Designing a minibinder against a group 1 truncated hemoglobin

The target is a group 1 truncated hemoglobin: MTTSLAKLVGAGMLAMATLGAAHAADDATFQGLGGKAGIKKIVATFIPLIQADPRIKESFTDIDMKNLALRLEEQFCVLSGGPCEYKGKDMKEIHDGLNITNAQFNALAEDLQIAMEQVGIASRYQNKLVAKLAPMQRDIVTK

The starting design is a 67-residue minibinder: SKEFKELMLLLVMVPVIAKAILVALAQENGGDEVTEEQVQRVKEEASPIKAQLMKEIKEKHPEKFQN

Folding the sequences together gives this model.
Amino acid sequence: MTTSLAKLVGAGMLAMATLGAAHAADDATFQGLGGKAGIKKIVATFIPLIQADPRIKESFTDIDMKNLALRLEEQFCVLSGGPCEYKGKDMKEIHDGLNITNAQFNALAEDLQIAMEQVGIASRYQNKLVAKLAPMQRDIVTK
Amino acid sequence: SKEFKELMLLLVMVPVIAKAILVALAQENGGDEVTEEQVQRVKEEASPIKAQLMKEIKEKHPEKFQN
């Protein structure tokens, strides 16, 4: 009886670990962020920072901050390799048409770094990483 | 409109969050190096999110786009 229960627990643990590997082949970053709970803390810390930031707050007034938080949590989960799916169509290329400034991008990145540090996740910028990430920023920033 | 502002913010946050993810990966690697494969994987995960947000913006706010 006890041996059968131990086998069931062991099988459940292995199945969960196997399932995690199958869905998020590398979720070490998601777990390093503290999983869904840690991501929720990061976003909850981030929202007040952007609401108070004079560089960006007027551009994003009247937003449903509760819905924004939920969607940001989804982005974090997907991008960190967590067990989340982004609901959208596959599209290879999108032409821009939106005016997003470098100043807005940098303010948001700085506030996110502050939020991650406040919840105990070290997030120092590295000069080598900035160069590797510049193309992603250029794809969004049009001014 | 508040819907447009929300979608714009979500669009900007994709590369912002991707940057934070790569910083965390670099720390796991013991310093400044992420592999090109790790960068490409994050970009591949970001692509459909960006595409969905751009589609929502174009469908709901076509006046914000110029040909």
């Amino acid at each position: 009886m006890t041996t059968s229960l131990a086998k069931l627990v062991g099988a459940g643990m292995l199945a969960m670990a196997t399932l995690g590997a199958a869905h998020a082949a590398d979720d070490a970053t998601f777990q390093g962020l503290g999983g869904k709970a840690g991501i929720k803390k990061i976003v909850a810390t981030f929202i007040p920072l952007i609401q108070a930031d004079p560089r960006i707050k007027e551009s994003f007034t009247d937003i449903d901050m509760k819905n924004l938080a939920l969607r940001l949590e989804e982005q974090f989960c997907v991008l960190s390799g967590g067990p989340c799916e982004y609901k959208g169509k596959d599209m290879k290329e999108i032409h821009d048409g939106l005016n997003i400034t470098n100043a807005q991008f940098n303010a948001l990145a700085e506030d996110l770094q502050i939020a991650m540090e406040q919840v105990g996740i070290a997030s120092r910028y590295q000069n080598k990483l900035v160069a590797k990430l510049a193309p992603m920023q250029r794809d969004i920033v049009t001014k | 409109s508040k819907e447009f502002k929300e979608l714009m913010l979500l669009l900007v946050m994709v590369p912002v969050i991707a940057k934070a993810i790569l910083v965390a990966l670099a720390q796991e690697n013991g310093g400044d190096e992420v592999t090109e494969e790790q960068v490409q994987r994050v970009k591949e995960e970001a692509s459909p999110i960006k595409a969905q947000l751009m589609k929502e913006i174009k469908e709901k706010h076509p006046e914000k786009f110029q040909n």

The site is mostly helical and largely hydrophobic. The binder's first helix runs along target Phe60, Leu68, Phe76, Phe105 and Leu108, while its second lies against target Val78, Leu79, Tyr86 and Leu98. Every statement about binding comes from a predicted score for the interface, and the structures too are computed rather than measured. Each trial makes substitutions in the parent sequence, the best binder design up to that point.

What does L25R+I49A do to the starting design? It scores far below it. In the parent sequence, binder Leu25 only grazes target Thr29, whereas Ile49, in the second helix, rests on target Gln75, Val78, Leu79 and Tyr86. Alanine would give up much of that packing, but the variant has no reliable modelled placement, and the arginine may share the blame.

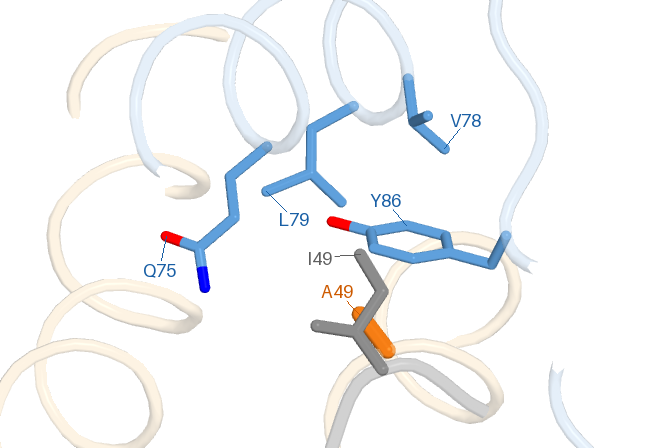
I49A beside target Gln75, Val78, Leu79 and Tyr86, with the old side chain gray, the new one orange and target residues blue. The close-ups each come from a single predicted structure, whose polar contacts are dashed; the text counts only contacts that most of the models share.

How does V14A+E45A fare, with one alanine in each helix? Computed binding goes down. Both original side chains make only glancing contact near target Leu79. Afterward, binder Ala14 has a backbone hydrogen bond with target Gln75, and binder Ala45 packs against target Leu79. These contacts do not explain the decline.

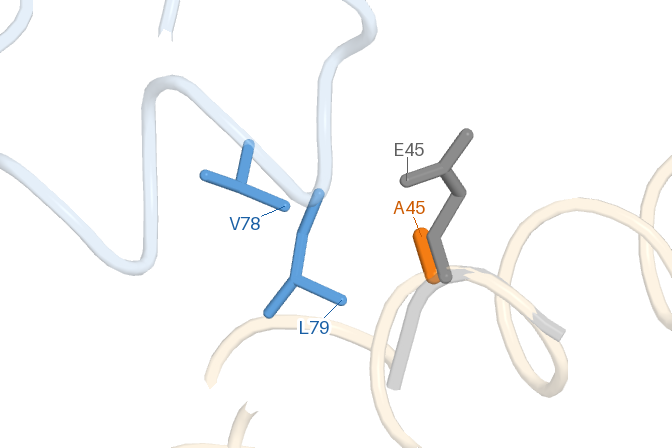
E45A beside target Val78 and Leu79.

What about E45R+K50N, both in the second helix? The score is essentially unchanged, and the parent sequence stays. Binder Arg45 forms a salt bridge with target Asp26, hydrogen bonds to the target backbone and packs where glutamate hardly reached. Binder Asn50, however, loses the lysine's contact with target Ile140, and the binder shifts position. Gains and losses may cancel.

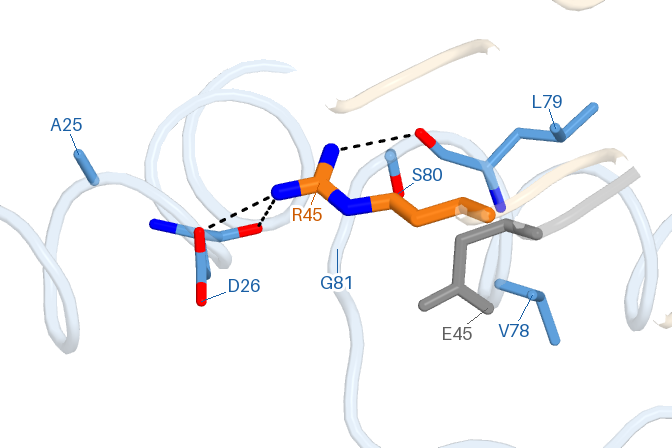
E45R beside target Asp26, Val78, Leu79 and Gly81.

What happens with L11F+V12I, neighbors in the first helix? Computed binding goes up sharply. Binder Leu11 only brushes target Leu98, Ile100 and Ile140, while Phe11 settles against them. Binder Ile12 keeps valine's partners, target Ile100, Phe105 and Leu108, with an extra carbon. The larger side chains probably fill this hydrophobic patch more completely, though their contributions cannot be separated. Both are carried forward in the new parent sequence.

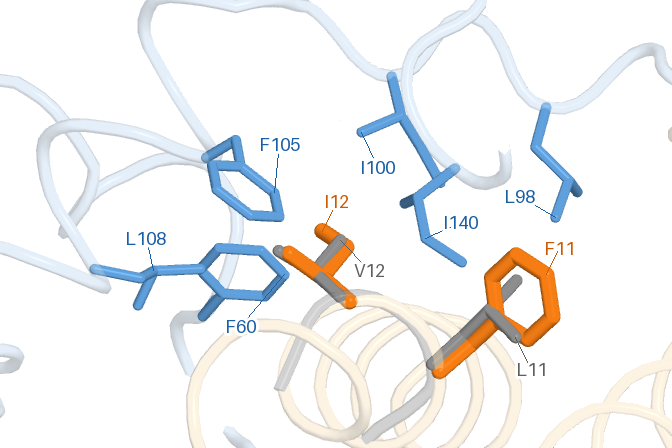
L11F+V12I among target Leu98, Ile100, Phe105, Leu108 and Ile140.

Where does K19R+I49R land? Far below the new parent sequence, with no dependable structure for the complex. Before the change, binder Lys19 in the first helix touches target Gln126 and Leu133, and binder Ile49 meets target Val78, Leu79 and Tyr86. A charged arginine plausibly suits the latter, largely nonpolar patch poorly, although either substitution could be responsible.

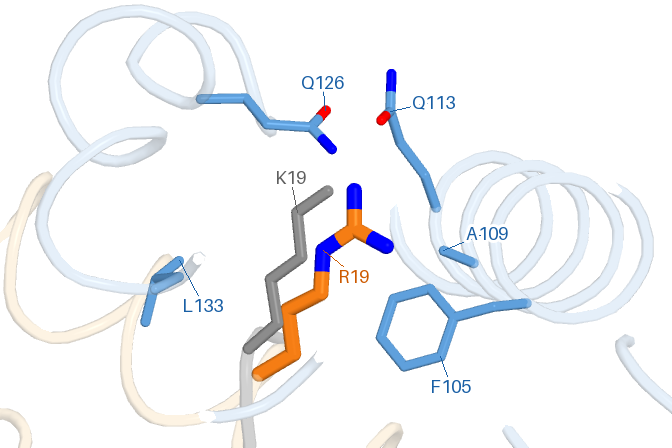
K19R laid onto the parent's pose, near target Phe105, Gln126 and Leu133.

How does I49H+N67Y compare? It is greatly inferior by the score. Binder His49 keeps target Tyr86 and hydrogen bonds to target Gln75, but gives up target Val78 and Leu79. The binder's terminal residue 67 has no lasting contact in either form. A polar bond seems a poor exchange for isoleucine's hydrophobic packing.

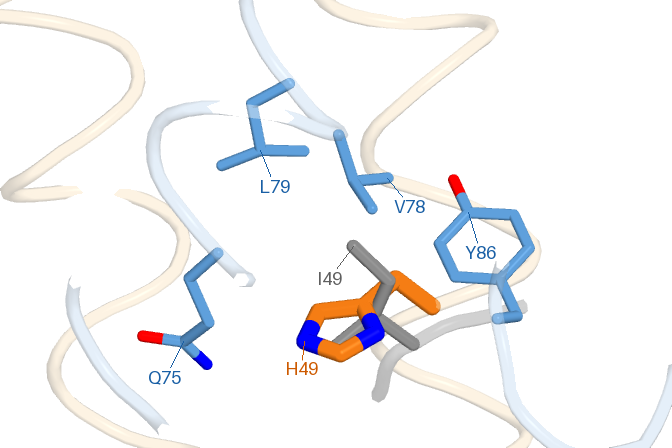
I49H beside target Gln75, Val78, Leu79 and Tyr86.

What is the effect of K2L+A46V? The predicted effect is strongly negative. Binder Leu2 still touches target Asp62, but without lysine's complementary charge. In the second helix, Val46 presses on target Leu79, which alanine only skimmed. Elsewhere, binder Lys5 and Met8 lose target Phe60, so the missing charge or added bulk may unsettle the start of the first helix.

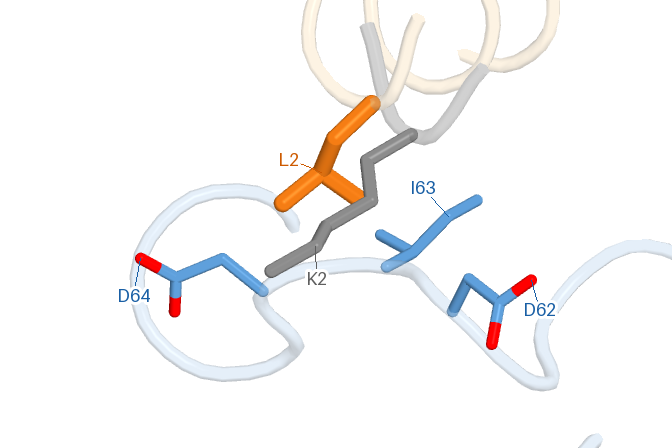
K2L beside target Asp62, Ile63 and Asp64.

What follows from P15Q+K43Y? This variant is expected to be a much weaker binder, and it cannot be placed with confidence. In the parent sequence, Pro15 of the first helix nestles among target Phe105, Met136 and Ile140, and Lys43 of the second also touches that methionine. A polar glutamine or a bulky tyrosine could disturb this shared surface.

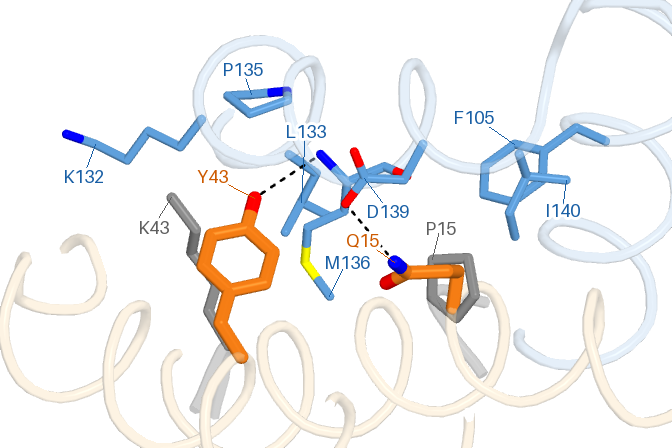
P15Q+K43Y near target Phe105, Met136 and Ile140.

Does I21L+F65Y move the score? Yes, far downward. Binder Ile21, in the first helix, contacts target Phe76, Leu79 and Ser80, and binder Phe65, in the tail, contacts target Leu98. Moving a branch and adding a hydroxyl look conservative, and with no trustworthy model of the variant, the cause remains open.

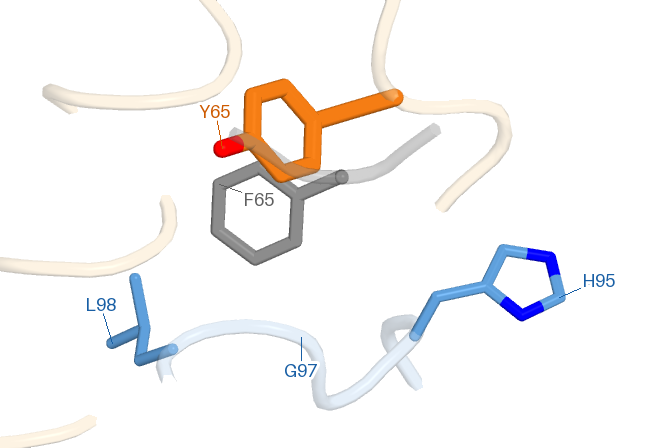
F65Y laid onto the parent's pose, near target His95, Gly97 and Leu98.

What does I21V+I57M bring? It scores above the parent sequence, and both substitutions are carried forward. The smaller binder Val21 retains target Phe76, Leu79 and Ser80, while the flexible Met57, in the second helix, retains target Leu98. Since their partners are unchanged, the contacts offer no clear explanation; one or both may simply fit more comfortably.

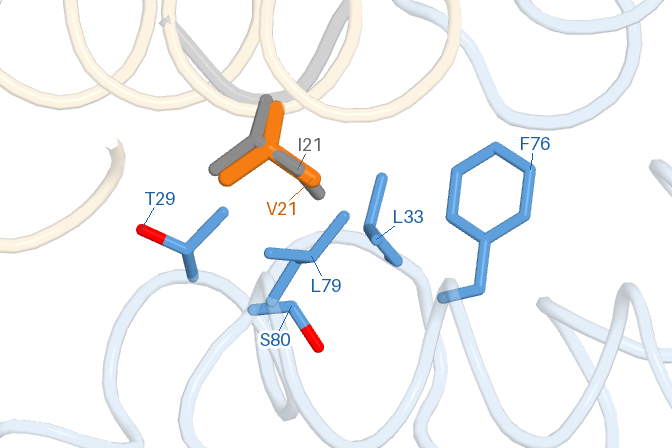
I21V beside target Phe76, Leu79 and Ser80.

How does the first helix respond to P15S+A24V? Computed binding goes down steeply. Binder Ser15 keeps target Phe105 and Ile140 but loses proline's contact with target Met136, and binder residue 24 switches from target Ile121 to Thr29. Binder Phe11 and Ile12 also lose target Ile100 and Leu108, respectively, suggesting that the disturbance spreads along the helix.

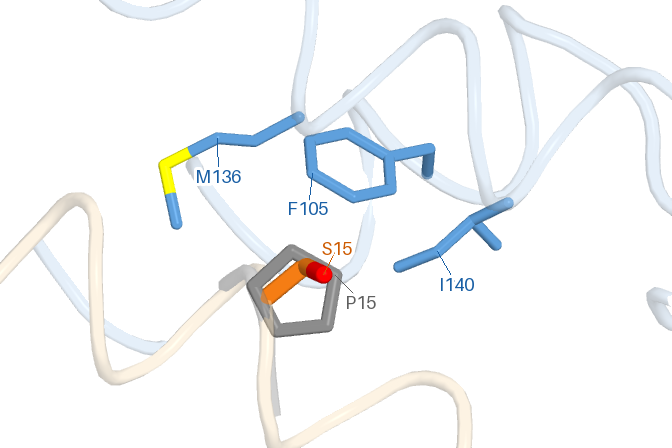
P15S beside target Phe105, Met136 and Ile140.

What comes of L9F+Q27E, in the same helix? It scores far below the parent sequence. Binder Phe9 reaches target Ile50 and Leu72 while leaving target Ile63. Binder Glu27 gains a salt bridge and a backbone hydrogen bond with target Arg124, but drops glutamine's bonds to the backbone of target Gly120 and Ala122. Crowding by the ring or the altered bonding may outweigh the new contacts.

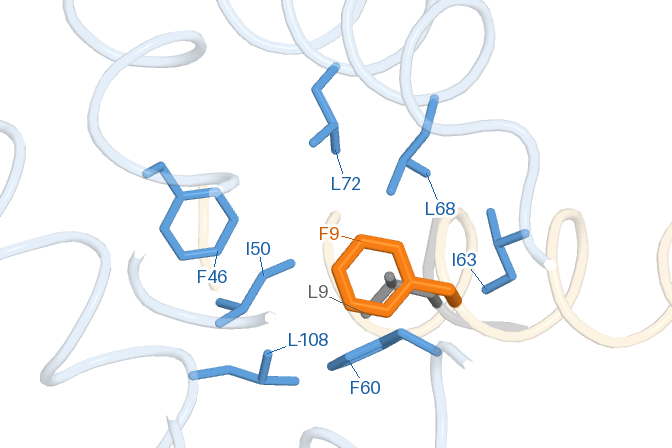
L9F among target Ile50, Phe60, Ile63, Leu68, Leu72 and Leu108.

And what of F4L+P15Q? The predicted effect is large and negative. Binder Leu4 meets target Ile94, whereas phenylalanine only grazed target Leu98. Binder Gln15 keeps proline's partners and adds a hydrogen bond to the backbone of target Met136. Yet binder Phe11 and Ile12 lose the same contacts as in the serine variant, hinting that proline helps seat this stretch of helix.

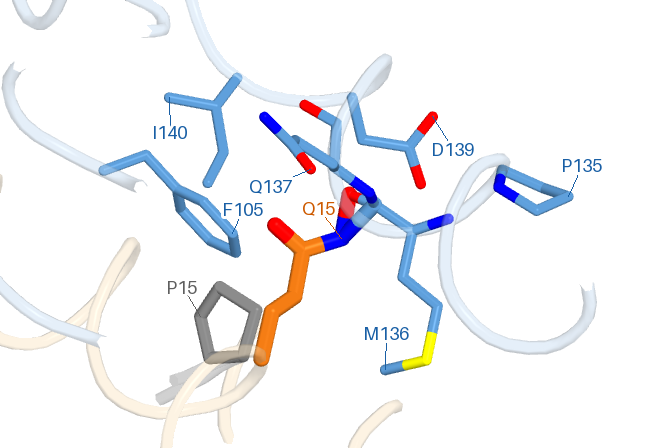
P15Q beside target Phe105, Met136 and Ile140.

How does K5R+V14P perform? It is far inferior by the score and yields no reliable placement. In the parent sequence, Lys5 lies against target Phe60 and Ile63 and hydrogen bonds to target Thr61, while binder Val14 hardly meets the target. Proline lacks a backbone NH, and a second one directly before binder Pro15 may distort the helix.

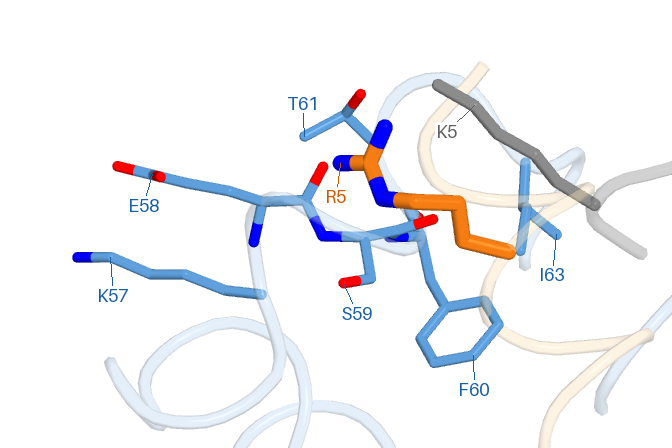
K5R laid onto the parent's pose, near target Phe60, Thr61 and Ile63.

What if the pair is V14P+V16I? Again a much weaker binder is expected, with its placement unresolved. Binder Val16 sits among target Phe105, Leu108, Ala109 and Leu112, where isoleucine might be cramped. The accompanying proline prevents a separate verdict on it.

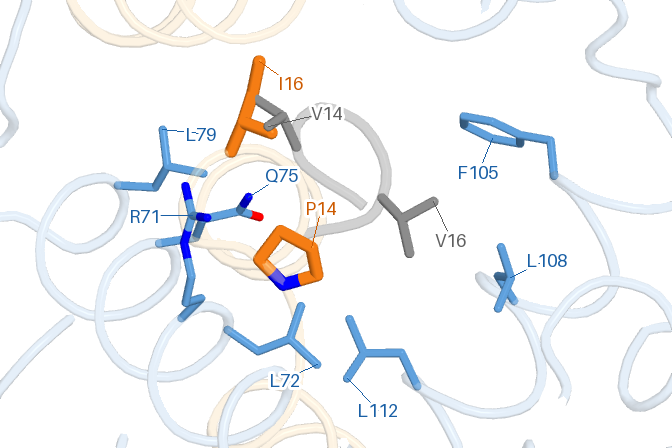
V14P+V16I laid onto the parent's pose, near target Gln75, Leu79, Phe105, Leu108 and Leu112.

Where does V14P+V23G fall? Computed binding goes far down, and no convincing complex emerges. Glycine removes the side chain with which binder Val23 touches target Tyr125 and Gln126, and it tends to loosen helices. Binder Pro14 is the common suspect across three trials, though it is never tested alone.

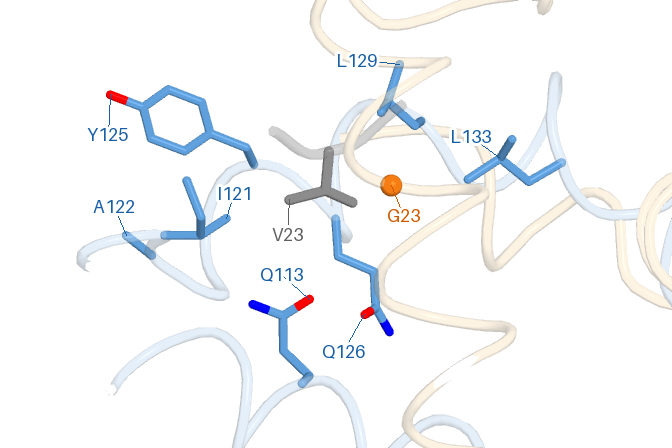
V23G laid onto the parent's pose, near target Tyr125, Gln126 and Leu129.

The best design overall carries L11F+V12I+I21V+I57M, scores far above the start and has a confidently predicted interface: SKEFKELMLLFIMVPVIAKAVLVALAQENGGDEVTEEQVQRVKEEASPIKAQLMKEMKEKHPEKFQN

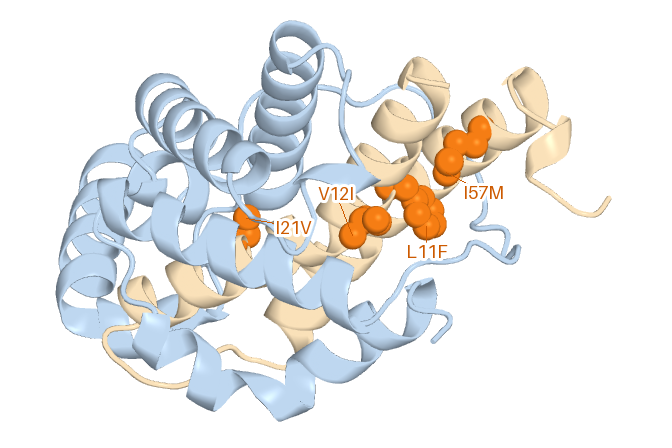
The final complex, with the target pale blue, the binder pale orange and side chains that differ from the start as orange spheres.

What, then, does this target want from a binder? The predictions favor a closely fitted hydrophobic first helix. Binder Leu9, Leu10, Met13, Val16 and Ile17 supply much of the modelled packing. An aromatic Phe11 paired with Ile12 suits the patch around target Ile100, and a compact Pro15 suits target Phe105, Met136 and Ile140. In the second helix, nonpolar Ile49 is preferred against target Val78, Leu79 and Tyr86, and Met57 is favored together with the first helix's smaller Val21. Binder Lys5 and Gln27 provide hydrogen bonds toward either end of the first helix.

The predictions disfavor variants with small or polar residues at binder position 49, polar replacements for its Pro15, or proline at its position 14, although every substitution here is judged as part of a pair. Extra bulk, hydrogen bonds and salt bridges do not reliably raise computed binding, especially when existing hydrophobic packing is lost along the way.